# Fitting a helical minibinder to an aromatic surface

Aromatic side chains on a protein's surface pose an awkward chemical problem. They offer broad nonpolar faces that can be shielded from water, but a partner must fit around their rigid rings without stranding nearby polar groups. The target here, a DUF192 domain-containing protein from Chloroflexota, presented such a site, with rings projecting from both helix and loops.

Target sequence: MQVYNLTRRCVLIQQAQLAATFWQRFRGLMGVRTLPDGAGLILVGDKSIHTFFMRFPIDVVYVDEARVVIRTDHRMKPYRIGPFVQAAAYVLEMPAGTIARTGTLPGDRLEFREQPDN

Starting minibinder, 72 residues: SDENARAIAHSFGTLLMAAKGAEEMGLPPEHAREIYEEFREKRKKYGPSQYSPEIARKVRDIERRLKRLMAR

A model of the two together, with the target as the first chain:
Amino acid sequence: MQVYNLTRRCVLIQQAQLAATFWQRFRGLMGVRTLPDGAGLILVGDKSIHTFFMRFPIDVVYVDEARVVIRTDHRMKPYRIGPFVQAAAYVLEMPAGTIARTGTLPGDRLEFREQPDN
Amino acid sequence: SDENARAIAHSFGTLLMAAKGAEEMGLPPEHAREIYEEFREKRKKYGPSQYSPEIARKVRDIERRLKRLMAR
């Protein structure tokens, strides 16, 4: 699945995996050694994030039910608990630096897309 | 409903899950020390006067588990 930033007219996450079950959301990126550019994770139904057992920092984007960005956190360190974002319906995890590179800001509108080539 | 109460429940619920996860995965003590640092920060931010009985039980459980793991 691709996450596209309609407001900035760019791809935020090229190949996002969905984490919809409780255990998938808790596991997240635990134990993963690297997260390639363009890869990411969508935590469905979450309002916060943790980075326990992670090996690298990540960028985090909080998104409401209308898929509007409501908060961005740059380079969240391992072994941290993120803020509780009451309005969030999705939490997006992506490589550190992605938010800055795309210019993604609160208020931006996102679209979750099926990949055209797969 | 108080947003602060939800943040407290999230913080200590997540810490308890992390402590249990470290136990189940058999992780070395340094992982428990990292979790304990975050646990200490959350106890500074959210003191006992803000704990429901359920949260107080979780906080005691977290501390017991982490200290056991760090002692290995």

All structures and binding outcomes described here came from computational predictions of the interface, and none was measured experimentally. Each step made one mutation in the incumbent, the best design up to that point, and was judged against it.

## 1. E3Q

Glu3, near the start of the binder's first helix, only grazed the target's Gln86. Changing it to glutamine left predicted binding about the same. Gln3 brushed the target's Phe84 and Gln86, suggesting that this position was too peripheral for its charge to matter much. The starting design remained the incumbent.

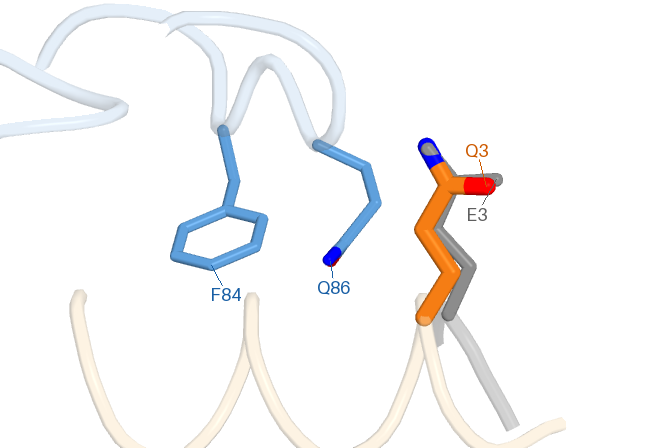
E3Q near target Phe84 and Gln86, with the old side chain in gray, the new one in orange and the target's residues in blue. Here and below, any dashes link polar atoms that lie close in one sampled model; the description keeps to bonds found in a majority of the models.

## 2. H31D

In the binder's second helix, His31 formed a hydrogen bond with the target's Tyr79. Aspartate in its place was predicted to impair binding and was not kept. The variant could not be placed reliably on the target, so its contacts were unknown. A shorter, negatively charged side chain may have suited the tyrosine's surroundings less well.

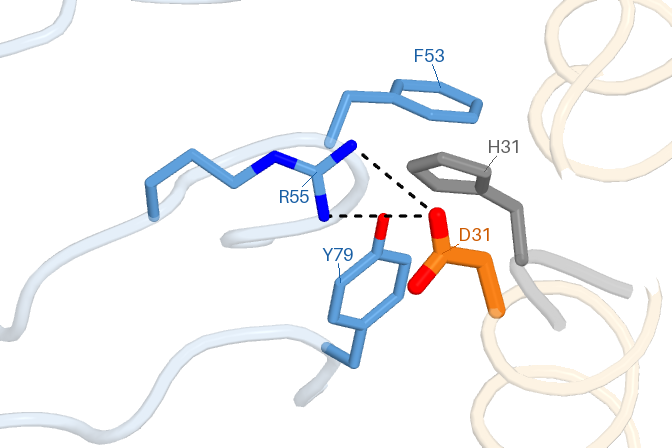
H31D with target Phe53, Arg55 and Tyr79.

## 3. E38K

This mutation reversed the charge of the binder's Glu38, a second-helix residue that lay against target Phe52, Arg80 and Ile81 and hydrogen-bonded to the Ile81 backbone. The lysine variant was a poorer predicted binder, and glutamate stayed. No trustworthy arrangement of the complex emerged. Lysine cannot accept a hydrogen bond as a carboxylate can, and it might also have been repelled by Arg80.

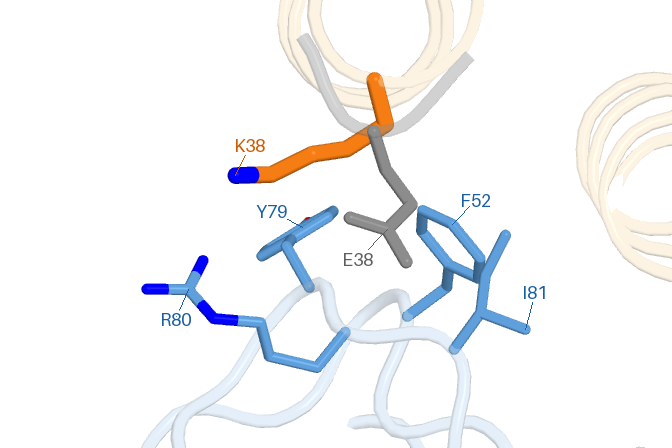
E38K beside target Phe52, Tyr79, Arg80 and Ile81.

## 4. R6T

Arg6 in the binder's first helix rested on the target's Phe84 and made a hydrogen bond to its Gln86. Substituting threonine was expected neither to help nor to hurt, so the incumbent stood. Thr6 kept the Phe84 contact without the hydrogen bond, which implied that the bond contributed little.

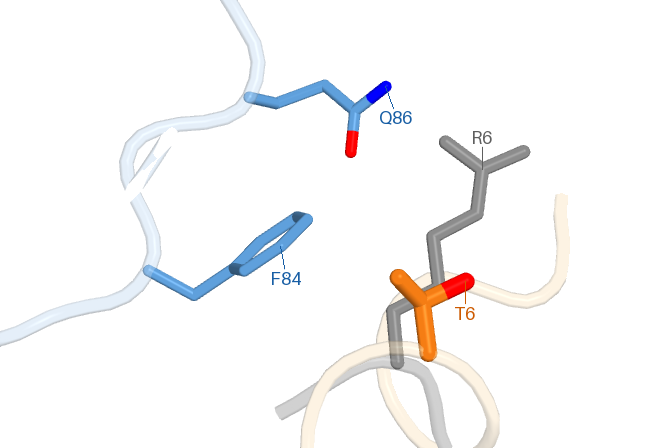
R6T near target Phe84 and Gln86.

## 5. M17L

The binder's Met17 reached from the first helix to Phe22, Trp23 and Phe26, an aromatic cluster on a helical part of the target. A leucine here was about equal by the score and was not adopted. Leu17 lost Trp23 but still met both phenylalanines, apparently enough nonpolar contact to stand in for methionine.

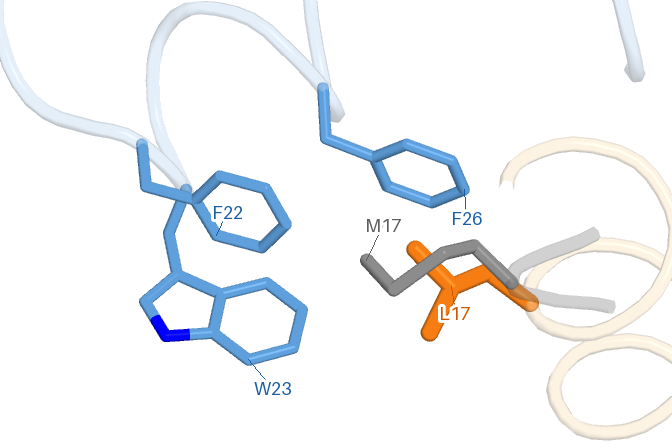
M17L against target Phe22, Trp23 and Phe26.

## 6. A22G

Glycine replaced the binder's Ala22, whose methyl group extended from the first helix to the target's Phe53. Predicted binding hardly moved, and alanine was retained. Gly22 only skimmed the ring. Elsewhere, binder Glu3 gained contact with target Gln86, while binder Arg6 lost its hydrogen bond to that residue; binder His31 exchanged its hydrogen bond to target Tyr79 for simple packing. These shifts may have been minor or may have offset one another.

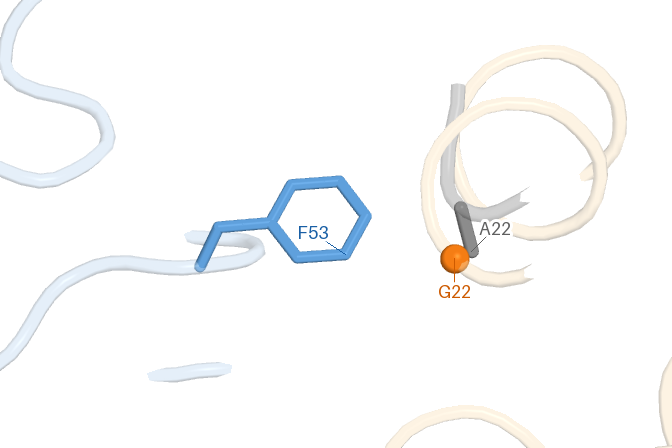
A22G beside target Phe53.

## 7. I35L

Ile35, on the binder's second helix, sat among the target's Phe52, Phe53 and Tyr79. Its isomer leucine was inferior by the score and was set aside. There was no dependable model of the bound variant to inspect. Because the two residues have much the same size and hydrophobicity, the likely issue was shape: moving the branch point may have spoiled the fit among the rings.

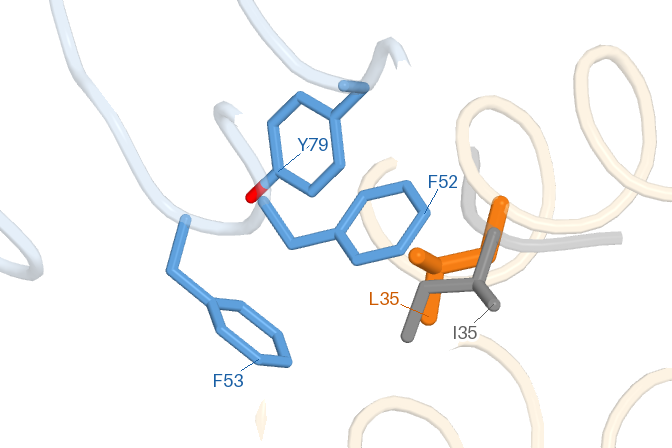
I35L among target Phe52, Phe53 and Tyr79.

## 8. L15A

The binder's Leu15, which contacted target Phe52 and Ile81 from the first helix, was trimmed to alanine. The result was a comparable predicted binder, leaving the incumbent in place. Ala15 made only glancing contact with Ile81, but binder Lys42 gained a hydrogen bond to the Ile81 backbone. That bond may have compensated, or the leucine may have contributed little to begin with.

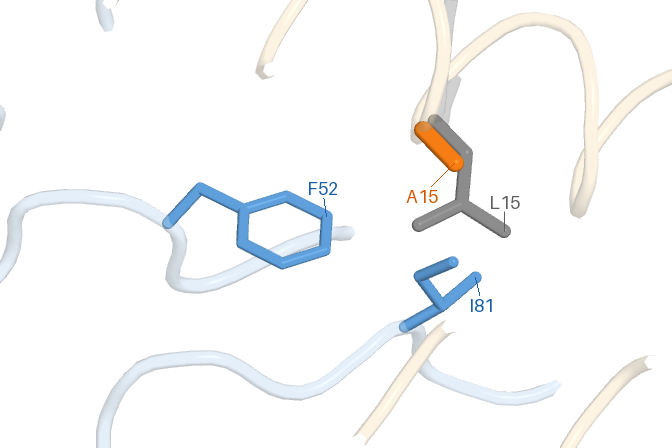
L15A with target Phe52 and Ile81.

## 9. A7S

Ala7 in the binder's first helix lay just within reach of the target's Phe84. Mutation to serine made no appreciable difference to predicted binding and was not carried forward. Ser7 touched the ring just as lightly, so its hydroxyl probably found neither a partner nor an obstacle.

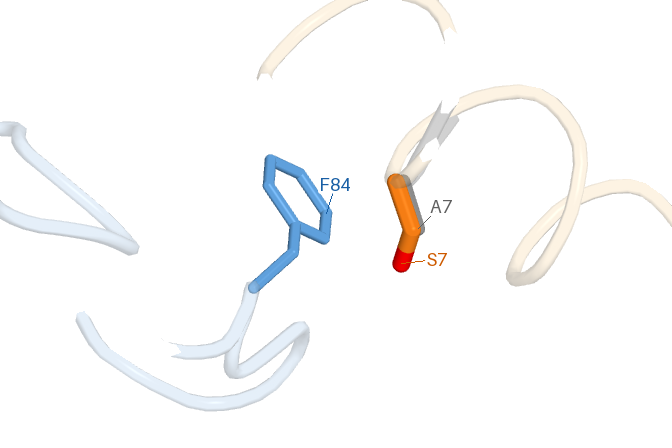
A7S near target Phe84.

## 10. A18E

The binder's small Ala18 was tucked between the first helix and the target's Phe52 and Phe53. Glutamate here was expected to hurt binding severely, and alanine stayed. The prediction gave no reliable bound position for the variant. Judging from the incumbent's structure, the mutation probably forced a larger, charged group into a tight nonpolar space, where it would lose water without gaining a suitable partner.

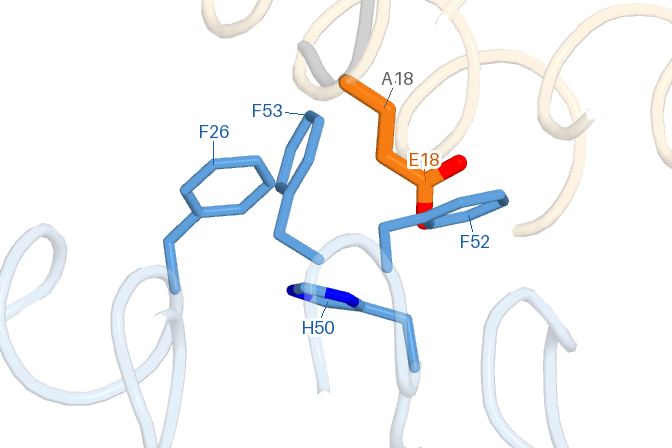
A18E, with the variant laid onto the earlier design's pose, near target Phe26, His50, Phe52 and Phe53.

## 11. R6V

This step returned to the binder's Arg6, with its contact to target Phe84 and hydrogen bond to target Gln86, and substituted valine. By the score, the variant was level with the incumbent and did not replace it. Like threonine, valine kept only the Phe84 contact. Together, the two variants suggested that neither arginine's charge nor its length was needed.

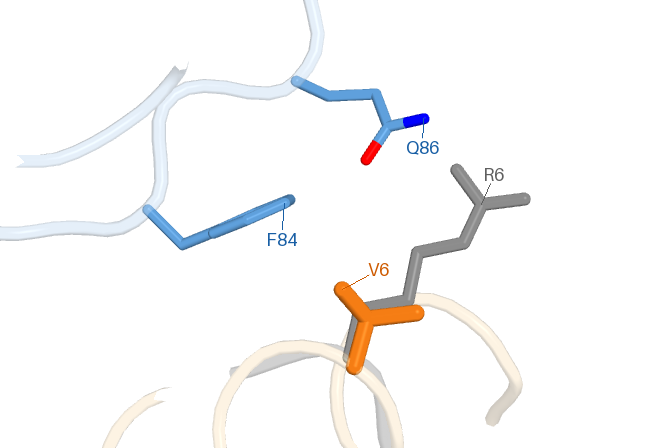
R6V beside target Phe84 and Gln86.

## 12. G21Y

Gly21 in the binder's first helix, having no side chain, scarcely reached the target's Phe53. Introducing tyrosine was predicted to improve binding greatly, and this variant became the incumbent.

Tyr21 packed against the target's Met30 and Phe53. Its ring likely covered nonpolar surface that glycine had left open, and replacing a flexible glycine may also have steadied the helix. Other contacts shifted as well: binder Glu3 settled against target Phe84 and Gln86, while binder His10 and Met25 lost their packing with target Phe84 and Phe53, respectively.

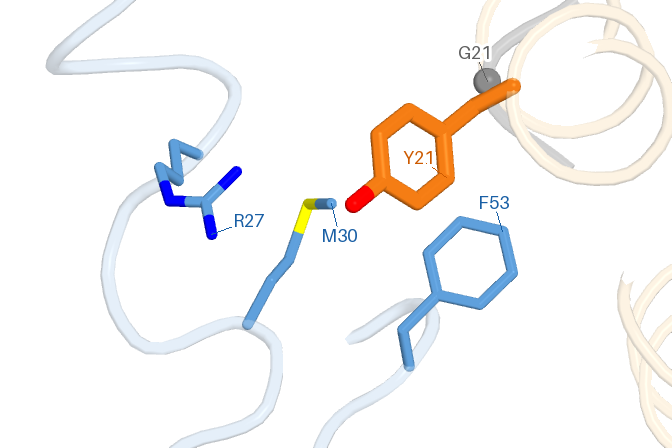
G21Y with target Arg27, Met30 and Phe53.

## 13. S11A

Ser11, in the first helix of the new incumbent, made faint contact with the target's Ile81. With alanine there, predicted binding was essentially unchanged, and serine was kept. Ala11 remained at the margin of Ile81, while the target's Phe84 regained binder His10 and lost binder Glu3. The serine hydroxyl seemed to do little for the interface.

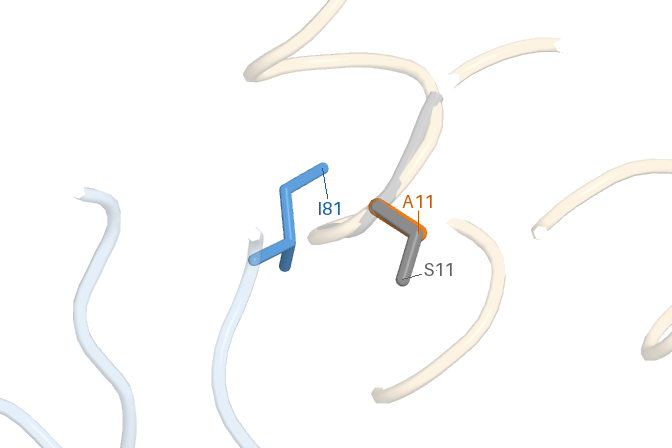
S11A near target Ile81.

## 14. L27E

Leu27 lay in the loop between the binder's first two helices and leaned on the target's Phe53. The glutamate variant was superior by the score, giving a new incumbent, G21Y+L27E.

Glu27 still touched Phe53, and packing was gained between binder His10 and target Phe84 and between binder His31 and target Tyr79. These contacts did not clearly explain the gain. One possibility was that glutamate's methylene groups served the ring while its carboxylate stayed in water, an option more open to a loop residue than to binder position 18.

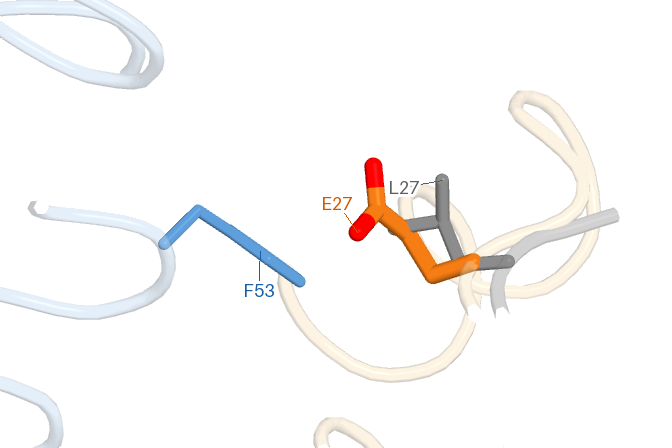
L27E beside target Phe53.

## 15. E34L

On the binder's second helix, Glu34 lay alongside the target's Tyr79. Replacing it with leucine produced a better predicted binder, and the incumbent became G21Y+L27E+E34L. Leu34 met the same tyrosine, so the benefit probably came from the quality of the contact, with a branched hydrocarbon tip covering the ring better than a carboxylate had.

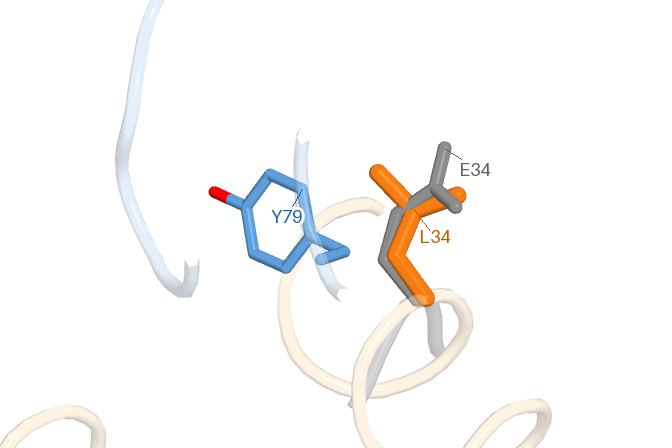
E34L against target Tyr79.

## 16. I35F

The binder's Ile35, still in contact with target Phe52, Phe53 and Tyr79, was changed to phenylalanine. This mutation was predicted to impair binding sharply and was discarded. Phe35 touched the same residues, so the identity of its partners did not account for the loss. Taken with the leucine result, it suggested a space suited to isoleucine's particular shape, which a bulky, rigid ring fitted poorly.

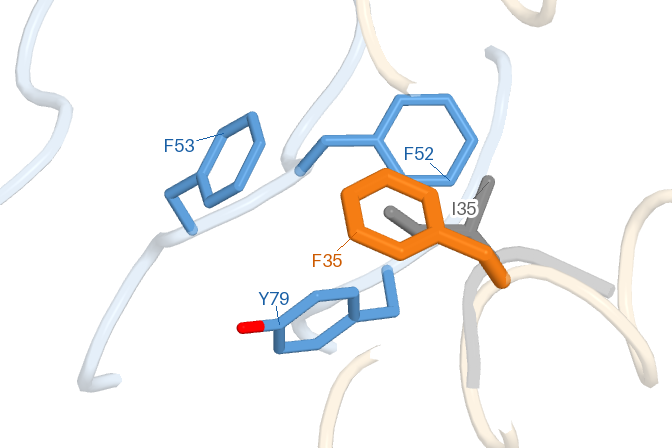
I35F among target Phe52, Phe53 and Tyr79.

## 17. L34Y

Tyrosine was tried in place of the binder's Leu34, which rested on the target's Tyr79. The two designs were expected to bind about equally well, and leucine stayed. Tyr34 also packed against Tyr79, suggesting that an aromatic ring could cover this surface much as leucine did.

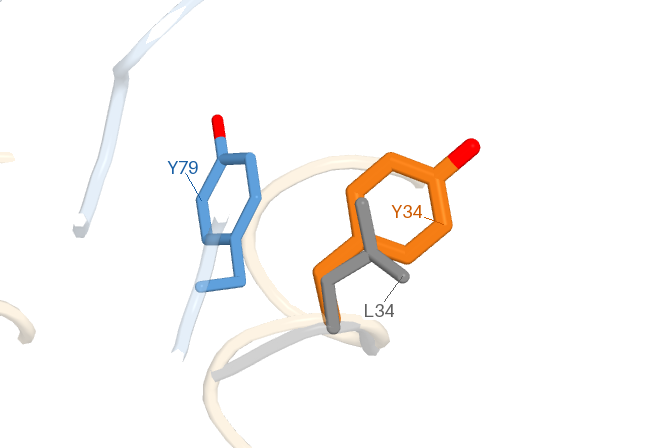
L34Y with target Tyr79.

## 18. L34V

The same binder leucine, the neighbor of target Tyr79, was shortened to valine. The variant was far inferior by the score, and the incumbent held. Val34 still contacted Tyr79, so no lost partner explained the drop. Valine is shorter than glutamate, leucine or tyrosine and, unlike them, branches next to the backbone. It may therefore have covered the ring less well and sat less comfortably in the helix.

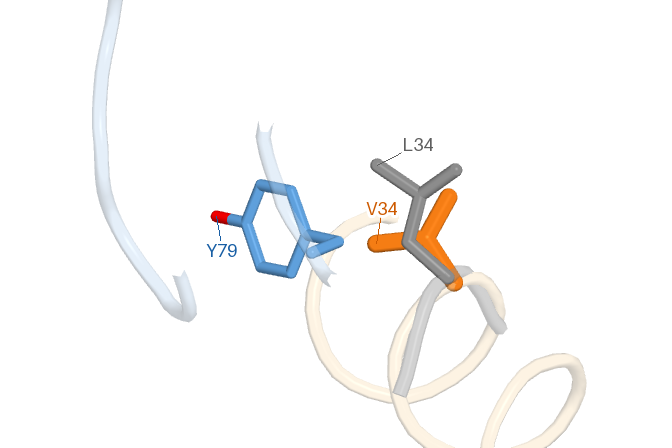
L34V beside target Tyr79.

## The best design and what this target wants

The best design in the series was G21Y+L27E+E34L, a far better predicted binder than the start, with a confidently modelled interface.

Final sequence: SDENARAIAHSFGTLLMAAKYAEEMGEPPEHARLIYEEFREKRKKYGPSQYSPEIARKVRDIERRLKRLMAR

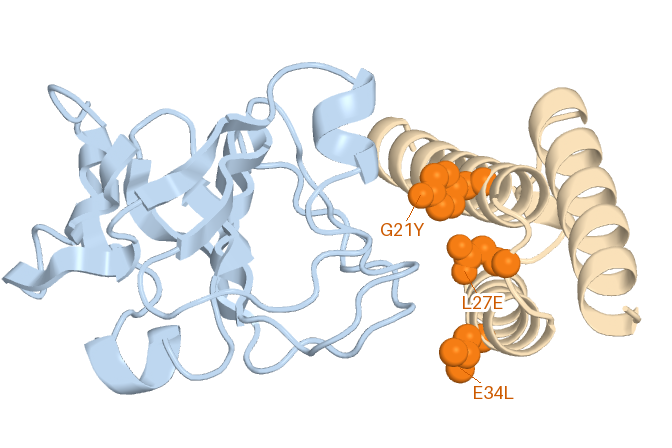
The whole final complex, with the target in pale blue, the binder in pale orange and the side chains that differ from the start as orange spheres.

The predictions favored a binder fitted closely around the target's Phe52, Phe53 and Tyr79. At the center, that meant a small alanine at binder position 18 and isoleucine at 35. The largest gain came from tyrosine at 21, which reached target Phe26, Met30 and Phe53 in the final model. Binder position 34 did best with leucine or tyrosine against target Tyr79. The binder's Thr14, on target His50, Phe52 and Ile81, and its His10, hydrogen-bonded to target Ser48, also lined the interface, but their importance was not tested.

Polar residues had their places too. On the binder, the predictions preferred glutamate to lysine at 38, where it bonded to the target's backbone, and glutamate to leucine at loop position 27. They also preferred histidine to aspartate at 31, although His31 was not among the final model's clear contacts. Binder positions 3, 6, 7, 11, 15, 17 and 22 tolerated the mutations tried without benefiting from them.

The predictions argued against a large charged side chain at binder position 18, an empty space at 21, aspartate at 31 and a positive charge at 38. They also disfavored valine at 34 and leucine or phenylalanine at 35, which suggested that, against these rings, a nonpolar side chain needed the appropriate length and branching as well.